# Side-chain requirements of a nanobody against a DUF6673 protein

A site built from helices and an adjoining loop poses a mixed chemical problem: a binder must cover nonpolar side chains while accommodating the charges and backbone groups that lie among them. The site examined here, on a DUF6673 domain-containing protein from Erysipelotrichales, was of this kind, and the binder was a nanobody (VHH). Every structure was predicted and every outcome inferred from those predictions, with nothing measured.

Target sequence: MSQYKIPEWEINGVKLPFDFDDLDTMERYKKALAQMNKDAKTVIVEGDRAEIIKSHYDIFSKVYDTIFGEGTSEKIFKGKANLRQCFETYDNFVEFVKQCRNRSDNAYNQRMQKYIGKDKRNKRKHK

Starting nanobody: QVQLQESGGGLVQAGGSLRLSCAASGTTFRYSVVGWYRQAPGKEREFVAAIYLLGATNYADSVKGRFTISRDNAKNTVYLQMNSLKPEDTAVYYCAVYDLLSSSMRIRPYWGQGTQVTVSS

Co-folded model of the target and the binder:
């Protein structure tokens, strides 16, 4: 690949750059997850459904706003708090990040194969 | 329909360890909150630990540092690792699942049947 392209998380018509190899991006990601872990201890899980929806929406909104910038959750959800959408959107995000990690790991593994000697020997043979 | 199966209880000496399991079916488990509660004879059921859909955990003060809750979403199972057990930990341990995507206007937990933990001195 001659040019590196930063992956974009595409969700509900929004494209959000997420560079798994960028320090600042990973620090915001780690901060968002740490805050989410803290906030989840106060999330409403029993009782009134409207309160459950609002408490979860607020937690997920903070995740995206921390990672991608203030106002991001409003663009993703279009100002509508829907519990199923909150969960499905987060699952989509987690899967996207997993794919980013796998791409980074695969590139690292290909570089390490270069240093084992197998690739050098094979390249000479096919010359 | 949500169904829960606890396992892993038993008799253990003080200072020992046990690992409880709660396997669930009939729920969107990854979107659920799972808790462990316990009830000793003559006492009210009390909170022990919970794991939230986002991986956050919470523990009763009496078990912090000794108990660890974890979840394996692929196996639809939650674990409670109980270390440094004390006679005071003797109780029936119940798994509770809060299915947040239920169609009910009020969310209530589904309870397992419980598993007995007995810690002898």
């Amino acid at each position: 690949m001659s040019q590196y392209k930063i992956p974009e998380w595409e969700i509900n018509g929004v494209k959000l750059p997420f560079d798994f190899d960028d320090l600042d991006t990973m620090e915001r990601y780690k901060k968002a997850l740490a805050q989410m872990n803290k906030d989840a201890k106060t999330v409403i899980v029993e009782g009134d459904r409207a309160e459950i929806i609002k408490s979860h929406y607020d937690i997920f909104s903070k995740v995206y706003d921390t990672i991608f910038g203030e106002g991001t959750s409003e663009k993703i959800f279009k100002g509508k708090a829907n519990l199923r959408q909150c969960f499905e959107t987060y699952d989509n995000f987690v899967e996207f990040v997993k794919q980013c990690r796998n791409r980074s790991d695969n590139a690292y593994n290909q570089r390490m194969q270069k240093y084992i000697g197998k690739d050098k020997r094979n390249k000479r043979k096919h010359k | 329909q949500v169904q829960l199966q606890e396992s892993g209880g038993g008799l253990v000496q003080a200072g020992g360890s046990l690992r409880l399991s709660c396997a669930a079916s009939g729920t969107t488990f990854r979107y659920s909150v799972v808790g462990w509660y316990r009830q000793a004879p003559g006492k009210e059921r009390e909170f022990v630990a919970a794991i939230y859909l986002l991986g956050a955990t919470n523990y009763a003060d009496s078990v912090k540092g000794r108990f660890t809750i974890s979840r394996d979403n692929a196996k639809n199972t939650v674990y409670l690792q109980m270390n440094s057990l004390k006679p005071e930990d003797t109780a029936v341990y119940y798994c509770a699942v809060y299915d947040l995507l239920s169609s009910s206007m009020r969310i209530r937990p589904y309870w397992g049947q419980g598993t007995q933990v007995t810690v002898s001195s």

Residues are numbered sequentially along each chain, without an antibody numbering scheme. Each mutant was made from and compared with the parent, meaning the best design up to that point.

## 1. M to G at position 105

Replacing M with G at position 105, in CDR3, left the ranking about the same. The backbone of M105 formed a hydrogen bond with the backbone of target R49, and G105 kept it, although binder Y52 lost its contact with target K41. A bond between main chains needs no particular side chain, which probably explains why the methionine was dispensable. The starting design remained the parent.

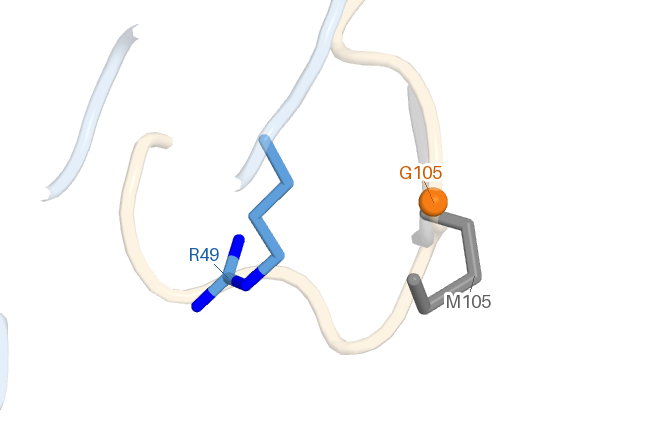
M to G at position 105 beside target R49, with the old side chain in gray, the new residue in orange and the target in blue. Throughout, dashed lines are the polar contacts of just the one model drawn; the description keeps to bonds found in a majority of the models.

## 2. T to I at position 57

The mutant with T to I at position 57, in CDR2, scored about level with the parent. Threonine only grazed target K41, and isoleucine did no more; elsewhere, binder Y52 lost contact with target V43. The position seemed too peripheral for added nonpolar surface to matter, and the replacement was not kept.

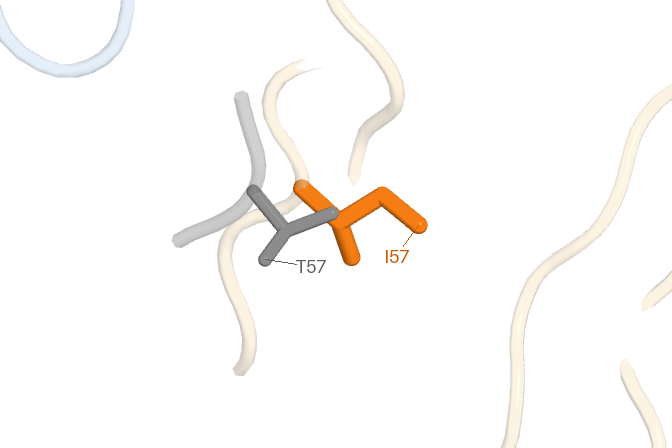
T to I at position 57, with no target residue near enough to be drawn.

## 3. S to G at position 102

The calculation favored S to G at position 102, in CDR3. Both residues formed a hydrogen bond to target R49 through their backbone, so the contacts did not explain the gain. Glycine takes less room and can adopt backbone angles that strain other residues, either of which may have suited the loop. This mutant became the parent.

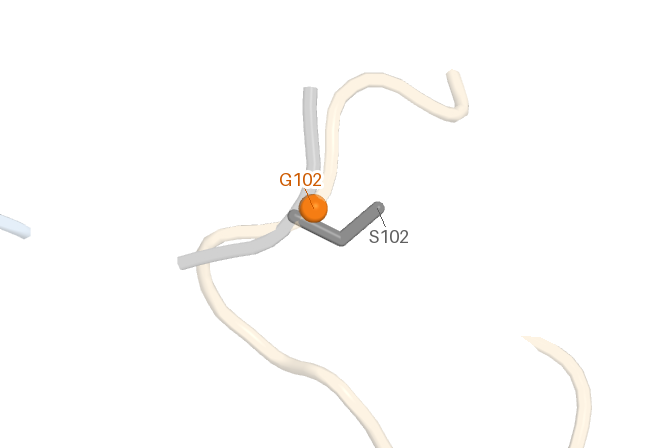
S to G at position 102, with no target residue within drawing range.

## 4. Y to F at position 31

With Y to F at position 31, in CDR1, the nanobody ranked worse. Y31 had rested against target F87 and D91 and formed a hydrogen bond to D91, whereas the mutant could not be placed reliably on the target. Phenylalanine lacks only the hydroxyl, which suggested that this group was a useful partner for the aspartate. Tyrosine was retained.

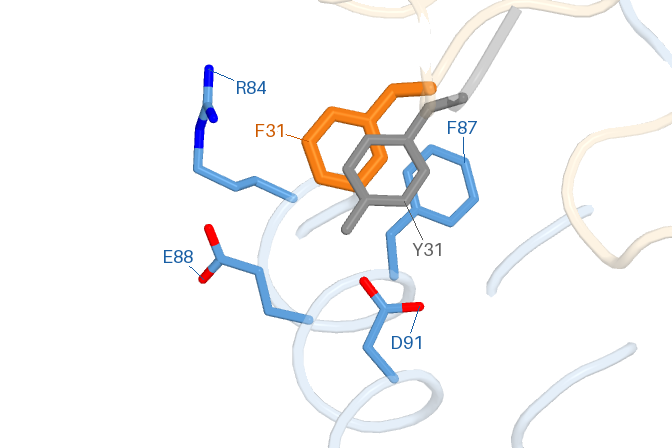
Y to F at position 31, with target R84, F87, E88 and D91.

## 5. Y to E at position 98

The replacement of Y by E at position 98, in CDR3, was predicted to destabilize the complex greatly. The tyrosine had lain against V45 and E46 in the target loop, and the mutant had no dependable binding geometry. Glutamate removed a broad ring and would have brought negative charge close to target E46; both effects plausibly contributed. The parent was unchanged.

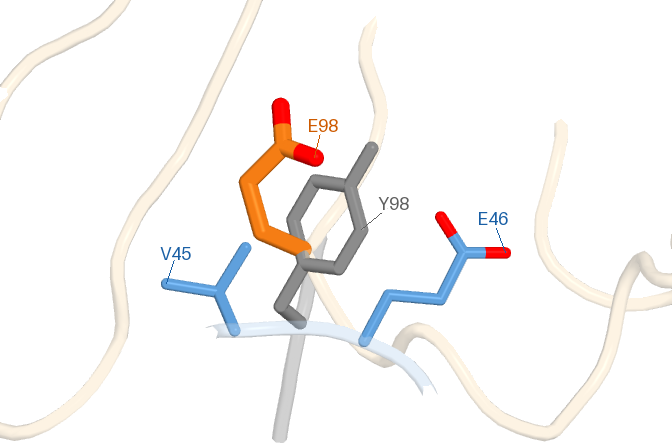
Y to E at position 98, with the mutant laid onto the parent's pose beside target V45 and E46.

## 6. Y to V at position 98

Y to V at position 98 scored below the parent and was set aside. The model again gave no trustworthy placement to compare with the tyrosine's packing on target V45 and E46. Valine is nonpolar but probably too short to cover the same surface. Its milder penalty relative to glutamate was consistent with one cost for losing the ring and another for adding charge.

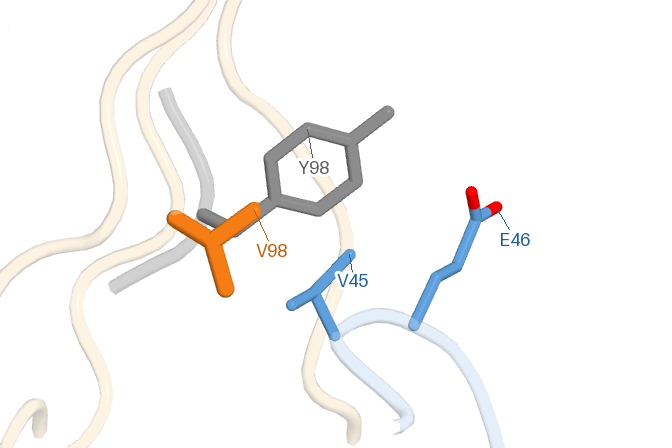
Y to V at position 98, with target V45 and E46.

## 7. G to W at position 102

G to W at position 102 was strongly disfavored by the calculation. The parent's glycine had a backbone hydrogen bond to target R49, while the mutant's position on the target was uncertain. Since glycine had also outranked serine, the likely reading was that this part of CDR3 had little room for a side chain, or needed glycine's conformational freedom. G102 stayed.

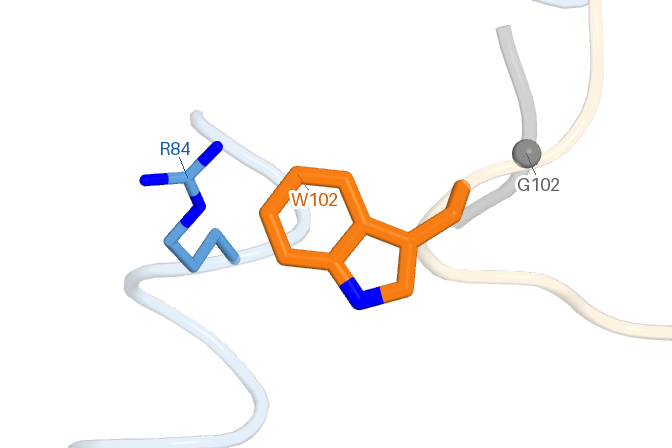
G to W at position 102, with target R84.

## 8. L to V at position 53

The mutant carrying L to V at position 53, in CDR2, ranked better than the parent. Leucine had touched target H56 and F87, whereas valine touched only F87, so added contact could not account for the result. A shorter, β-branched side chain may have fitted more easily beside the aromatic ring while remaining nonpolar. V53 was carried forward with G102.

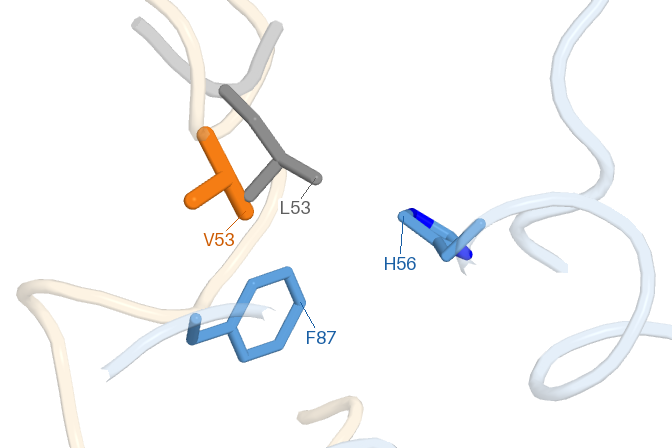
L to V at position 53, with target H56 and F87.

## 9. G to W at position 102, with V53 present

Repeated in the parent containing V53, G to W at position 102 ranked far worse. The backbone hydrogen bond to target R49 disappeared, and tryptophan formed no consistent contact in its place. The penalty thus appeared with either leucine or valine at position 53, supporting a local problem of bulk or loop shape. The mutant was discarded.

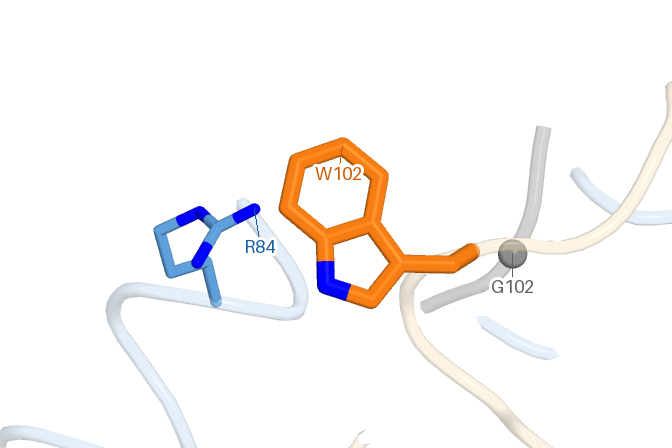
G to W at position 102 in the V53 background, with target R84.

## 10. M to Y at position 105

The calculation was essentially indifferent to M to Y at position 105. Tyrosine preserved the main-chain hydrogen bond with target R49, just as glycine had. Similar rankings for such different residues implied that the position contributed mainly through its backbone. The parent kept its methionine.

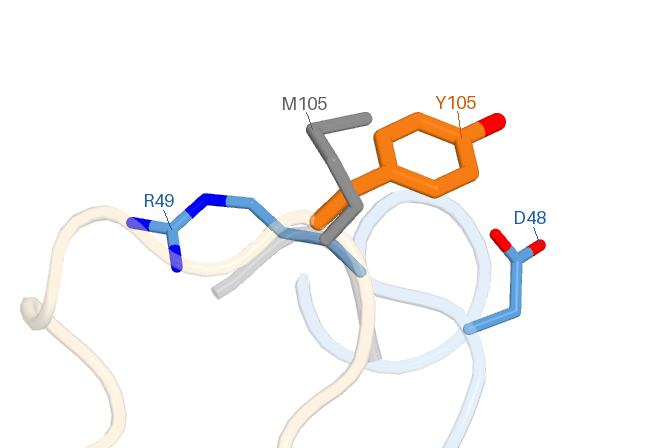
M to Y at position 105, with target D48 and R49.

## 11. Y to L at position 31

Y to L at position 31 scored far below the parent. Leucine still met target F87 but lost both the packing and the hydrogen bond with D91, and binder L101 also lost its contact with F87. The penalty exceeded that seen for phenylalanine, suggesting that the ring mattered as well as the hydroxyl, perhaps by supporting neighboring contacts. The replacement was dropped.

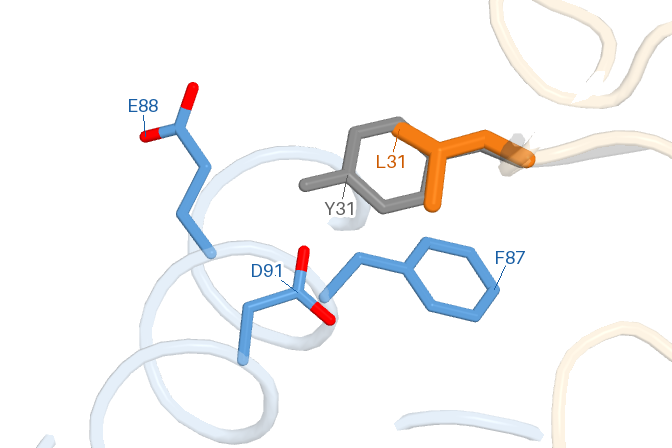
Y to L at position 31, with target F87, E88 and D91.

## 12. L to E at position 100

A large destabilization of the complex was predicted for L to E at position 100, in CDR3. Leucine had contacted both V45 in the target loop and F87 in a target helix, while its backbone formed a hydrogen bond to R49. No reliable arrangement emerged for the mutant. Stripping water from a carboxylate between nonpolar side chains is costly, which offered a likely explanation. L100 was retained.

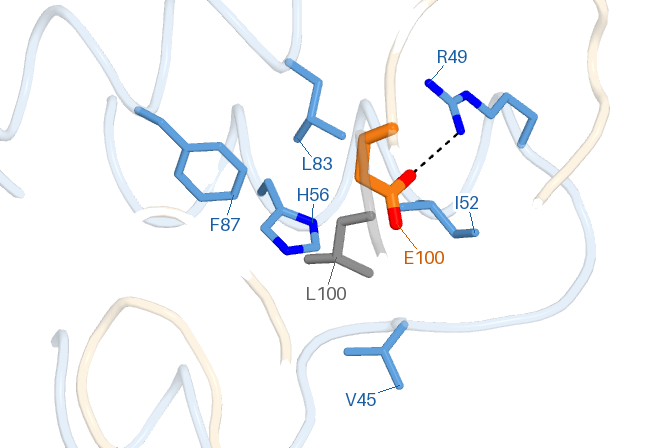
L to E at position 100, with target V45, R49, I52, H56, L83 and F87.

## 13. L to V at position 54

L to V at position 54, in CDR2, scored far above the parent. Both side chains sat against target M36, F60 and Y90, so the identity of the partners did not explain the difference. Valine may have fitted this hydrophobic patch with less crowding, or given up less side-chain freedom on contact. The mutant became the parent, adding V54 to V53 and G102.

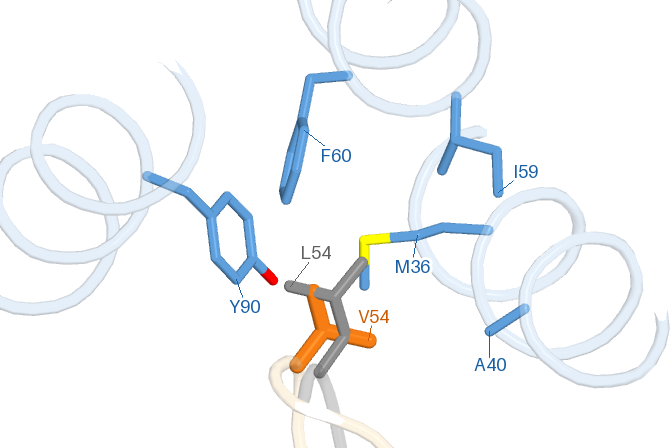
L to V at position 54, with target M36, A40, I59, F60 and Y90.

## 14. Y to D at position 31

The calculation strongly disfavored Y to D at position 31. In this parent, tyrosine lay against target F87, E88 and D91 and kept its hydrogen bond to D91; the mutant could not be positioned with confidence. Aspartate offered no ring and would have set a negative charge near two acidic residues, probably adding repulsion to lost packing. Y31 remained.

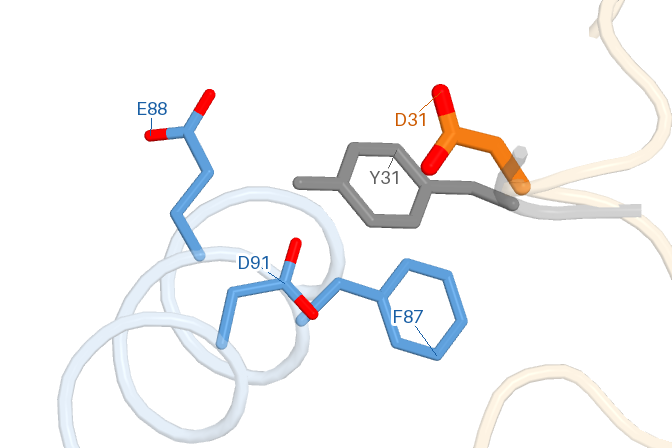
Y to D at position 31, with the mutant laid onto the parent's pose beside target F87, E88 and D91.

## 15. L to E at position 101

With L to E at position 101, in CDR3, the design ranked far worse. Leucine had nestled against target L83, R84 and F87, but glutamate left that surface and merely brushed R49. Elsewhere, binder L100 gained contact with target H56, and binder Y31 lost contact with target E88. No salt bridge formed despite the nearby target arginines, suggesting that the position depended on nonpolar packing. The replacement was not adopted.

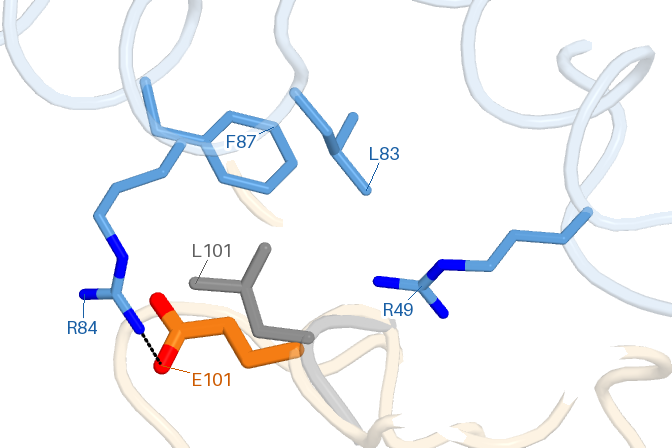
L to E at position 101, with target R49, L83, R84 and F87.

## The final design and the preferences of the site

The best design was mutant 13, which combined L to V at position 53, L to V at position 54 and S to G at position 102. It ranked far better than the start, and its interface was predicted with confidence.

Final nanobody: QVQLQESGGGLVQAGGSLRLSCAASGTTFRYSVVGWYRQAPGKEREFVAAIYVVGATNYADSVKGRFTISRDNAKNTVYLQMNSLKPEDTAVYYCAVYDLLGSSMRIRPYWGQGTQVTVSS

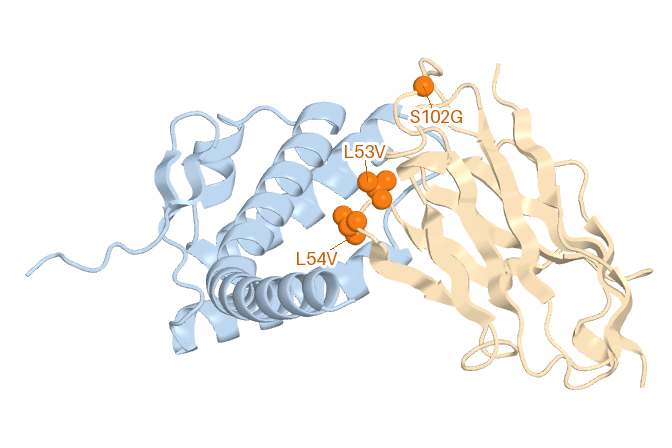
The whole final complex, with the target in pale blue, the binder in pale orange and the side chains that differ from the start as orange spheres.

The predictions favored a binder that surrounded target F87 with aromatic and aliphatic side chains, supplied by Y31, V53, L100 and L101. Tyrosine was preferred at position 31, apparently for both its ring and its hydrogen bond to target D91, which also formed a salt bridge with binder R30. Tyrosine was likewise preferred at position 98, against target V45 and E46. At positions 53 and 54, compact valine outranked leucine, most markedly at 54 against target M36, F60 and Y90.

CDR3 also engaged the target through its backbone, with L100, G102 and M105 bonding to target R49 and I107 to target G47. Glycine was the best residue tried at position 102, whereas position 105 and the peripheral CDR2 position 57 tolerated the replacements tested. The predictions argued against bulk at position 102, against giving up tyrosine at 31 or 98, and against acidic side chains at 31, 98, 100 or 101.